Mutating a nanobody against a tail assembly chaperone

A tryptophan sits among the helices of this tail assembly chaperone, on a surface where methionines and leucines mingle with charged and polar side chains. The binder is a nanobody of 122 residues. Every structure here is computed, and every verdict on binding comes from a prediction rather than a measurement.

Target: MAKSFKIQLNPTFQSAVEIPRVGGDPMRVTFTFKAFDRLAMARIFDKWKEQGEEMLKQMREDTENDNPWSMEKLTTKEIELQASQLKDVVDGWGFSDEFNDENIEALVGTAVSVTDAIMEQYHEAYARARKGN

Starting nanobody: EVQLQASGGGFVQPGGSLRLSCAASGAPEDVIYDGWFRQAPGKEREFVSAIYTDGDASHYYADSVKGRFTISRDNSKNTVYLQMNSLRAEDTATYYCAWAGEGRGGLFSLYWGQGTQVTVSS

The two are predicted to dock like this:
């Protein structure tokens, strides 16, 4: 019985993220990210696009009904959606806080650029891991 | 870092006009919501106008500015405008822009500008 070559990716990988902090130096925290092949990642991007379109549809409908969203509501909805979307690609973290929906929202809400920092590191490290260097 | 820069504010007499601009420094990706808000001293921030460009462009205005303000977007310059005509003292406020859409990495993202001051006085 010949040994077969395994193509399947490891389900996760770890990478350090420099988390920006208001009024201080960035914190370097290890994140555990989910590893997806190209089709699985494309399906996630399609899901995220649909979620953003649904949010914009709700904003438009409320505006049409003389109930436009305040800046506070826009910011709240952004934090909620981004926290949910991050959970699609993040499996854990090195913060002492429990990895759960409430704490992910809390993290995203601490600074405007937190989500960008996480996604930049995911994109960079994920692409490097796929290239095998 | 992506930042929106609102500009075009200033002093004007009642009945005058100003044109506000909001342009990105950086490269917001696929933005399909542009909004204007304002805050007068001692008051809460309030919605002024919005444009949605997902398909046919749709334009919305708060009742207090309908017929006097016009929102528009120039996609080639990645800039949204608020043409303010027939200005009144009650329009005195700091004006803020906001954009929303698909950001980097595919996540829903909002982009906020720093305010520009509009002062309407005789």
């Amino acid at each position: 019985m010949a040994k077969s070559f395994k193509i399947q990716l490891n389900p996760t990988f770890q990478s350090a993220v420099e988390i920006p902090r208001v009024g201080g130096d960035p914190m370097r925290v290890t994140f555990t990210f989910k590893a997806f092949d190209r089709l699985a990642m494309a399906r996630i991007f399609d899901k995220w696009k649909e979620q953003g379109e649904e949010m914009l549809k709700q904003m438009r409908e409320d505006t049409e009904n003389d109930n436009p969203w305040s800046m506070e509501k826009l910011t709240t909805k952004e934090i909620e959606l981004q926290a949910s979307q991050l959970k699609d690609v993040v499996d854990g973290w090195g913060f002492s806080d429990e990895f759960n929906d409430e704490n992910i929202e809390a993290l995203v809400g601490t600074a405007v650029s937190v989500t960008d920092a996480i996604m930049e590191q995911y994109h960079e490290a994920y692409a490097r891991a796929r290239k095998g260097n | 870092e992506v930042q929106l820069q609102a500009s075009g504010g200033g002093f004007v007499q009642p009945g005058g006009s100003l044109r506000l601009s909001c342009a990105a420094s950086g490269a917001p990706e696929d933005v399909i919501y542009d909004g204007w808000f304002r805050q007068a001293p001692g008051k809460e921030r309030e919605f002024v106008s919005a444009i949605y460009t997902d398909g046919d462009a749709s334009h919305y205005y708060a009742d207090s500015v309908k017929g006097r303000f016009t929102i528009s977007r120039d996609n080639s310059k990645n800039t949204v405008y608020l043409q303010m005509n027939s200005l009144r003292a009650e329009d005195t406020a700091t004006y803020y822009c906001a954009w929303a859409g698909e950001g980097r990495g595919g996540l829903f993202s909002l982009y906020w500008g720093q305010g520009t001051q509009v002062t309407v006085s005789s």

Residues are numbered sequentially along each chain, not by an antibody scheme. The nanobody meets the target with its three variable loops, CDR1 to CDR3, and part of its framework. Each mutant is built on the best design so far, called the incumbent. Mutated residues are always the binder's, and the residues they touch are the target's.

1. E102R reverses a charge in CDR3, where the glutamate forms a salt bridge with target K49. Under E102R, predicted affinity for the target holds steady, and the starting design remains the incumbent. The arginine rests against K49, and the backbone of binder G105 gains a hydrogen bond to target H123. The salt bridge appears dispensable, as exposed ion pairs often are.

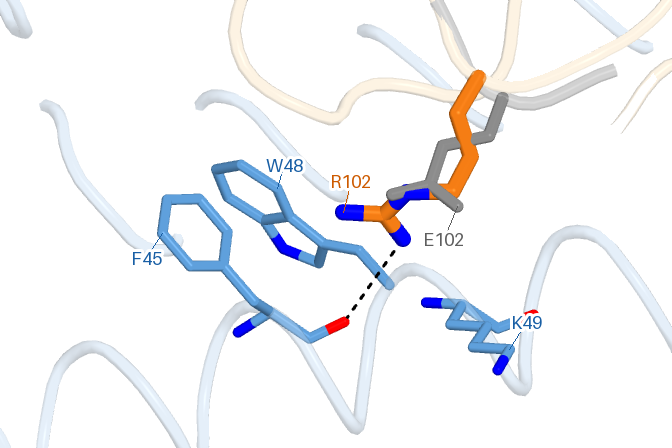
E102R near target F45, W48 and K49, with the old side chain gray, the new one orange and target residues blue. Here and below, any dashes link polar atoms that lie close in one sampled model; a bond that most other predictions lack is treated as absent in the text.

2. E102L puts a nonpolar side chain in place of the same partner of K49. Compared with the incumbent, it is predicted to preserve affinity and is not kept. The leucine lies against K49 and G52, while binder F108 gains contact with target M59 but loses a backbone hydrogen bond to Q85. Position 102 seems indifferent to charge.

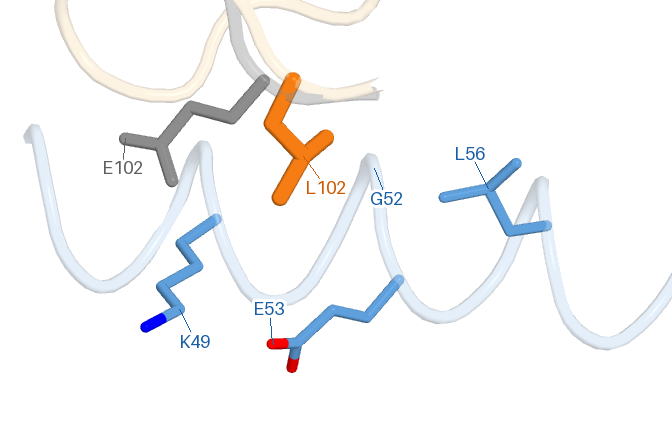
E102L near target K49, G52, E53 and L56.

3. Y52D+G105Y+L107W+L110T alters CDR2 and CDR3. Y52 packs and hydrogen-bonds around target M59, R60 and T63, and G105 skirts F45, W48 and M119. L107 nestles among W48, Q85, T115 and M119, while L110 lies on L74 and E78. With these mutations, modelled affinity falls sharply, and the incumbent stands. D52 pairs with R60, but binder D54 loses its own salt bridge there. Y105 reaches E120 and H123, T110 hydrogen-bonds to E78, and W107 leaves W48 for Q82 and D116. Tryptophan may be too bulky for the leucine's place, though any of the four could be responsible.

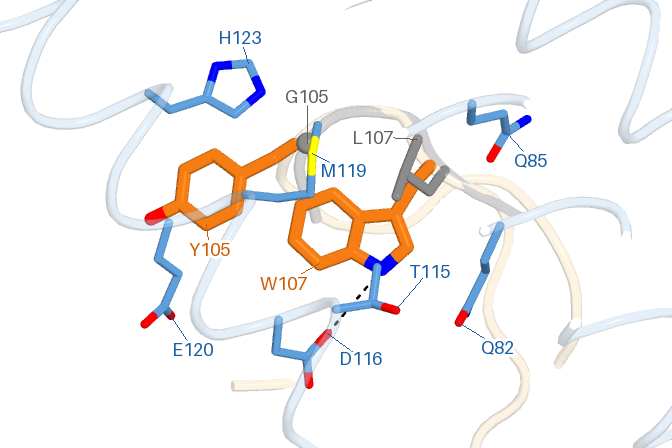
L107W and G105Y near target Q82, Q85, T115, D116, M119, E120 and H123.

4. D54F+E102M+S109T+L110P replaces the partners of target R60 and K49, a serine that grazes E78 and Q82, and L110, whose backbone hydrogen-bonds to E78. The prediction places this mutant far below the incumbent, and it is dropped. No reliable binding arrangement emerges, so there are no new contacts to read. Proline is one suspect, because it restricts the backbone and has no amide hydrogen to donate.

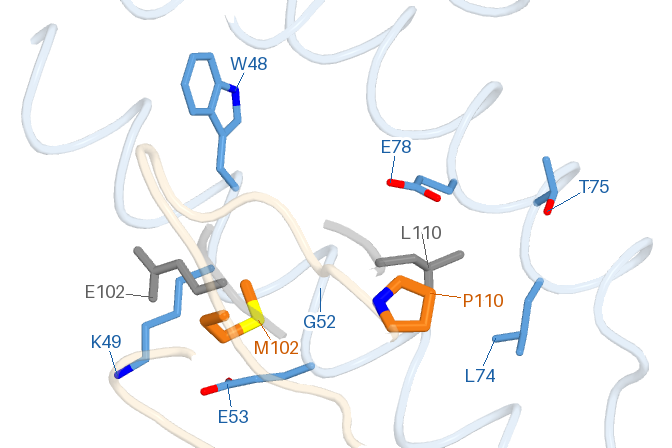
L110P and E102M near target W48, K49, G52, E53, L74, T75 and E78.

5. D54G+G101S+L107F+F108V changes the partner of target R60, a glycine at the edge of L56, and the leucine against W48. It also changes F108, which spans G52, M55, L56, E78 and L81 while its backbone bonds to Q82 and Q85. Under these mutations, computed affinity goes down steeply, and none is kept. Again the binder's placement is uncertain. Enlarging 107 while shrinking 108 may spoil the fit of CDR3, but the effects cannot be separated.

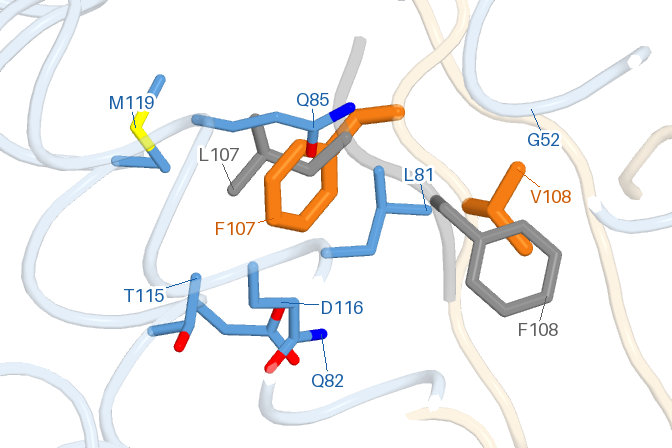
F108V and L107F near target G52, L81, Q82, Q85, T115, D116 and M119.

6. Y52H substitutes a smaller ring for the CDR2 tyrosine, which packs against target M59 and R60 and hydrogen-bonds to their backbone and to T63. It is predicted to enhance affinity and becomes the incumbent. The histidine settles against L56 and K57 and hydrogen-bonds to R60. Nearby, binder F47 moves from target P68 to T63, and binder S58 meets R60. A compact polar ring may let this side of the nanobody seat better against the helix.

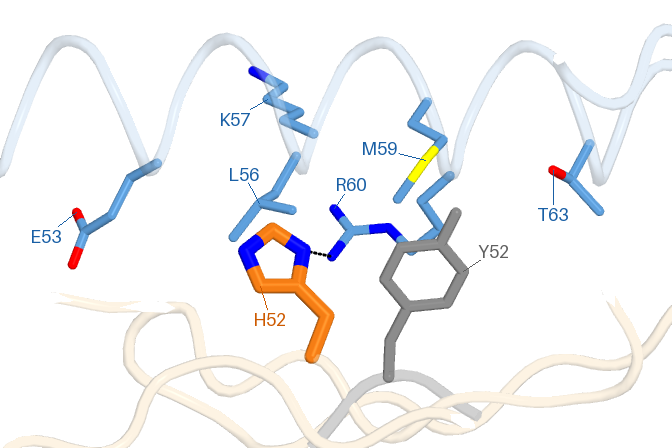
Y52H near target E53, L56, K57, M59, R60 and T63.

7. I32Y+H52D+R104N+L107F touches all three loops. I32 lies on target E53 and L56, H52 on L56, K57 and R60, and L107 on W48, Q85 and M119. R104 rests on D116 and forms a salt bridge with E120. With this set, expected affinity falls a long way, and the incumbent stays. Y32 shifts to K49, D52 holds no stable contact, and N104 only brushes M119. F107, like the earlier tryptophan, loses W48, suggesting that aromatic rings fit poorly here, although the other losses may count too.

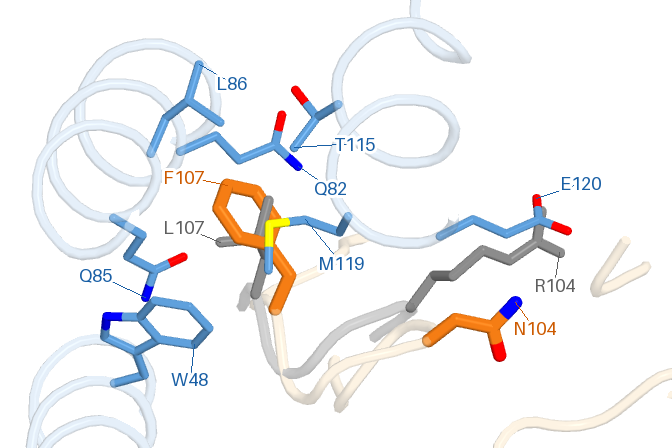
L107F and R104N near target W48, Q82, Q85, L86, T115, M119 and E120.

8. G105Y+L107I+F108P+L110V remodels CDR3. Beforehand, the G105 backbone bonds to target H123, L107 touches W48, Q85 and M119, F108 covers G52, M55, L56 and L81, and L110 meets L74 and E78. The calculation ranks the mutant far below the incumbent, and it is discarded. The binder shifts on the target. Y105 lies on M119 and H123, I107 touches W48 and L81, and V110 loses L74. P108 gives up L81 and the backbone hydrogen bonds to Q82 and Q85, a plausible cause of the decline.

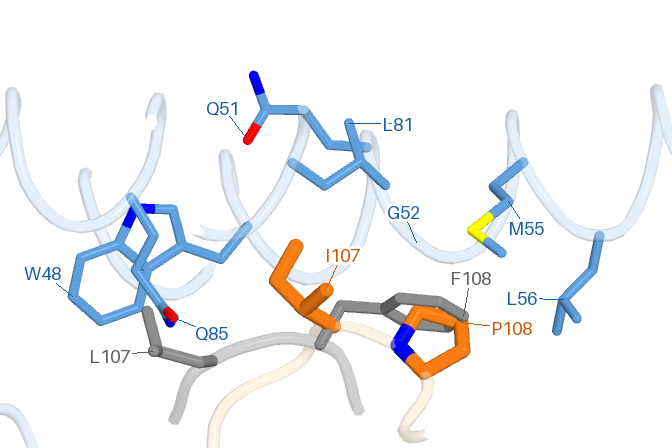
F108P and L107I near target W48, Q51, G52, M55, L56, L81 and Q85.

9. I32L+L107I exchanges isomers at the CDR1 residue on target E53 and L56 and the CDR3 residue on W48, Q85 and M119. Under this pair, predicted affinity goes up, and both mutations are carried forward. L32 extends to K49 and G52, while I107 adds Q82, L86 and T115. Moving a branch point seems to improve packing without adding bulk, though the credit cannot be divided. L107I also appears in mutant 8, so a poor combination need not disqualify each of its members.

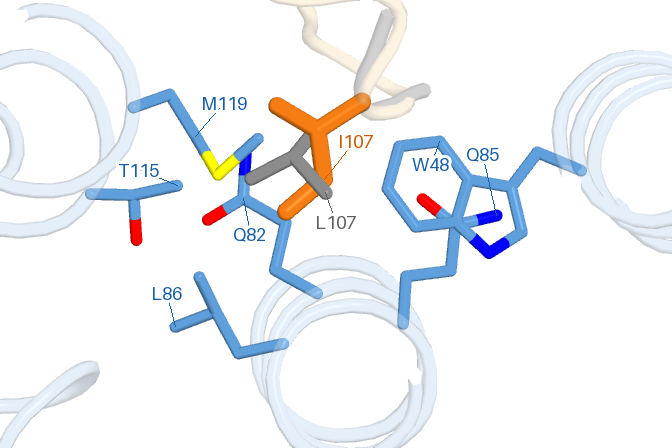
L107I near target W48, Q82, Q85, L86, T115 and M119.

10. Y33L+F108G removes the CDR1 ring on target L56 and the CDR3 ring on G52, M55, L56 and L81. Compared with the incumbent, the pair is predicted to reduce affinity greatly and is set aside. The model finds no convincing way to dock it. Glycine at 108 would leave a hydrophobic patch uncovered and loosen the loop, making it the likelier cause.

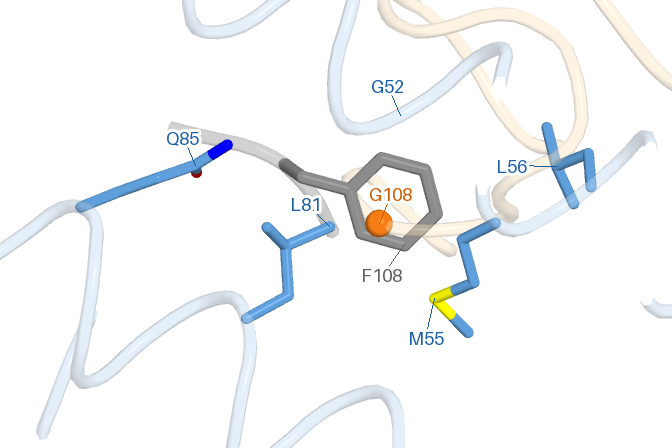
F108G, with the mutant laid onto the earlier design's pose, near target G52, M55, L56, L81 and Q85.

11. L32D+E102D+R104L+L110F changes the leucine along target K49 to L56, a glutamate now scarcely touching K49, the arginine paired with E120, and the leucine on L74 and E78. With these mutations, computed affinity stays about where it was, and the incumbent is retained. D32 forms a salt bridge with K49 but sits near the like charge of E53, and D102 remains peripheral. L104 rests on D116 and E120, while F110 keeps the backbone bond to E78 and reaches M59. These positions may be tolerant, or gains and losses may cancel.

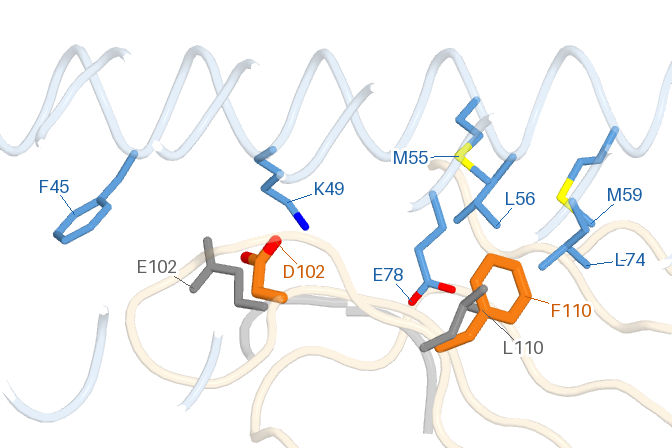
L110F and E102D near target F45, K49, M55, L56, M59, L74 and E78.

12. Y33G+D54N+E102R+L110I alters the tyrosine on target L56, acidic residues at the fringes of E53 and K49, and the leucine on L74 and E78. The prediction places it above the incumbent, which it replaces. R102 packs against F45, I110 keeps the leucine's contacts, and G33 and N54 make little contact. Removing negative charge near E53 may help, but the contacts offer no clear explanation, and E102R alone was neutral earlier. The ring at 33 appears unnecessary, which points further to F108G in mutant 10.

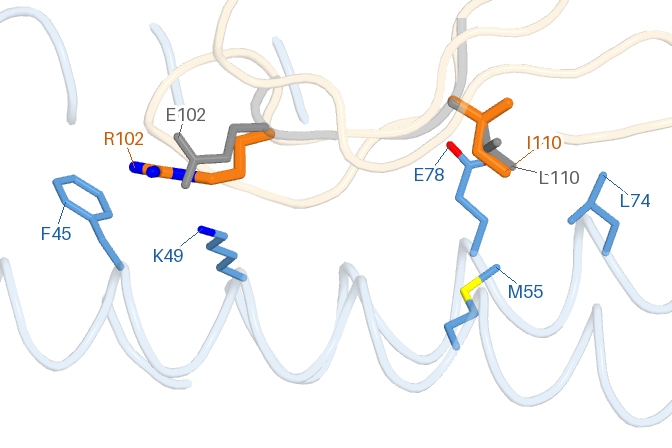
L110I and E102R near target F45, K49, M55, L74 and E78.

13. F108L changes only the ring lying on target G52, M55 and L81. Under F108L, modelled affinity goes down, so phenylalanine stays. The leucine touches the same residues and keeps the backbone bonds to Q82 and Q85, although binder R104 loses target M119. Because a glycine leaves open space on a helix, a broad, flat ring probably covers G52 more fully than leucine can.

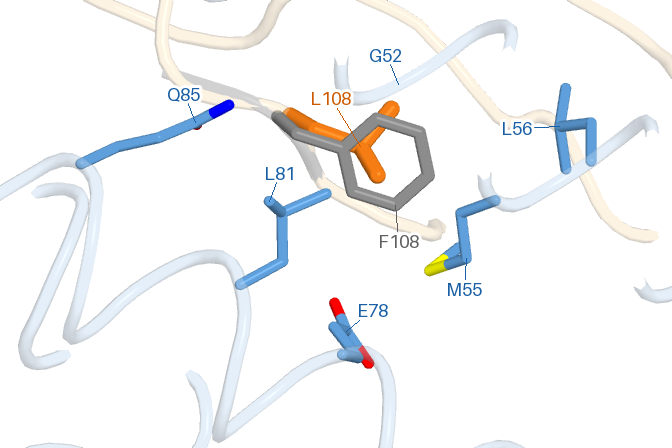
F108L near target G52, M55, L56, E78, L81 and Q85.

14. G33S+R104G replaces a glycine close to target L56 and the arginine that lies across D116, M119 and E120. The pair is predicted to preserve affinity, leaving the incumbent in place. S33 now touches L56, as do binder L32 and F108, while G104 loses the salt bridge to E120. As in mutant 11, that bridge seems expendable, though new packing may offset its loss.

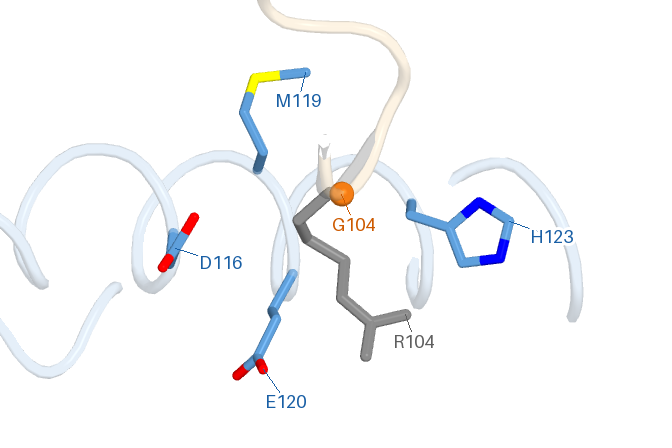
R104G near target D116, M119, E120 and H123.

15. R102Q+I110V changes the arginine on target F45 and the isoleucine on L74 and E78. With this pair, expected affinity stays where it was, and neither mutation is adopted. Q102 hydrogen-bonds to the F45 backbone and rests on K49. V110 loses L74 but keeps its backbone bond to E78, which may matter more than the exact size of the side chain.

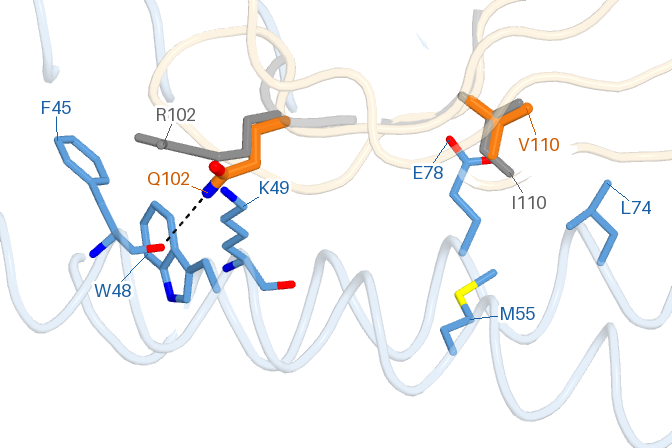
I110V and R102Q near target F45, W48, K49, M55, L74 and E78.

16. G105V+I107D changes a glycine that skims target F45, W48, M119 and H123, and the isoleucine enclosed by W48, Q82, Q85, L86, T115 and M119. The calculation puts the mutant below the incumbent, and it is not kept. V105 packs against M119, E120 and H123, while binder R104 loses packing on M119 and E120. D107 retains only W48 and M119 and approaches the negative D116. Placing a carboxylate in a largely nonpolar pocket beside another acid is probably costly, though the valine may contribute.

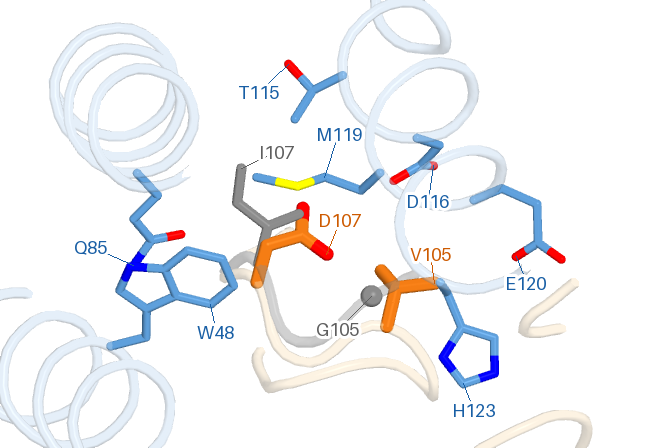
I107D and G105V near target W48, Q85, T115, D116, M119, E120 and H123.

17. G106P+S109T alters CDR3 residues with only glancing contacts, the glycine near target F45 and W48 and the serine near E78, Q82 and D116. Under these mutations, predicted affinity goes down, and the incumbent stands. P106 packs against F45 and W48, T109 stays peripheral, and binder L32 loses target E53. The contacts do not explain the decline, but the loop may need a backbone shape that glycine allows and proline does not.

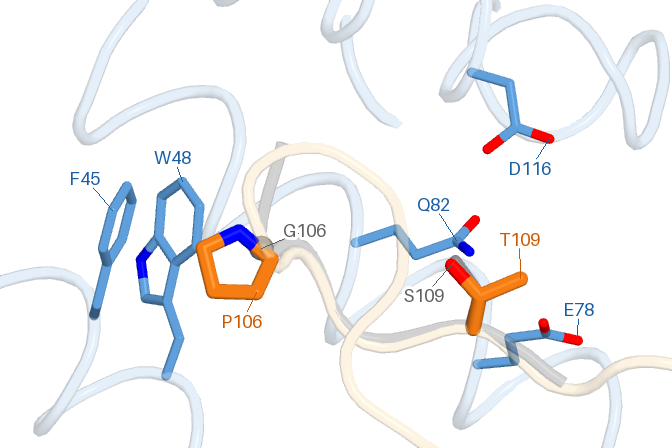
G106P and S109T near target F45, W48, E78, Q82 and D116.

The best design is mutant 12, which carries I32L+Y33G+Y52H+D54N+E102R+L107I+L110I. It is predicted to bind far better than the starting nanobody, and its interface is modelled with confidence.

Final nanobody: EVQLQASGGGFVQPGGSLRLSCAASGAPEDVLGDGWFRQAPGKEREFVSAIHTNGDASHYYADSVKGRFTISRDNSKNTVYLQMNSLRAEDTATYYCAWAGRGRGGIFSIYWGQGTQVTVSS

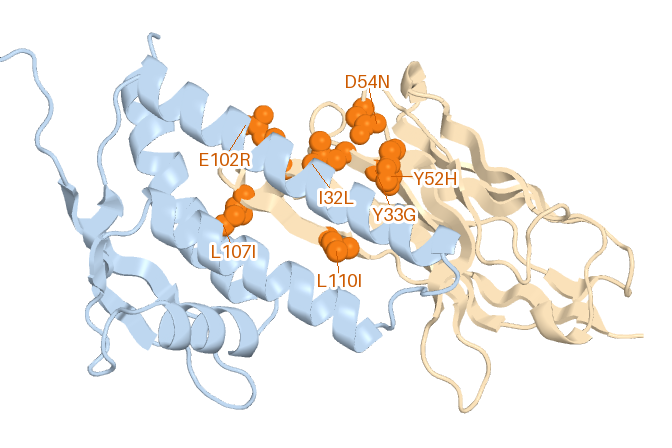
The final complex, with the target pale blue, the binder pale orange and side chains that differ from the start shown as orange spheres.

The predictions favor an interface centered on binder positions 107 and 108. Position 107 suits a branched aliphatic residue, isoleucine in the best design, in the pocket lined by target W48, L86, T115 and M119. Position 108 suits phenylalanine, its ring over target G52, M55 and L81 and its backbone bonded to Q82 and Q85. At 110, several hydrophobic side chains appear acceptable while the backbone holds target E78. Histidine is preferred to tyrosine at 52, beside target L56, and leucine at 32 fits along K49, G52 and E53. Binder framework residues F37, F47, Y60 and W112, never varied here, extend the surface over target M59, T63, M71 and L74.

Salt bridges from binder 102 and 104 seem optional, as does a large side chain at 33. The clearest thing to avoid is shrinking F108. The predictions also discourage aromatic or acidic residues at 107, aspartate at 52, bulk at 105 and proline at 106, 108 or 110, although each of these appears only alongside other mutations.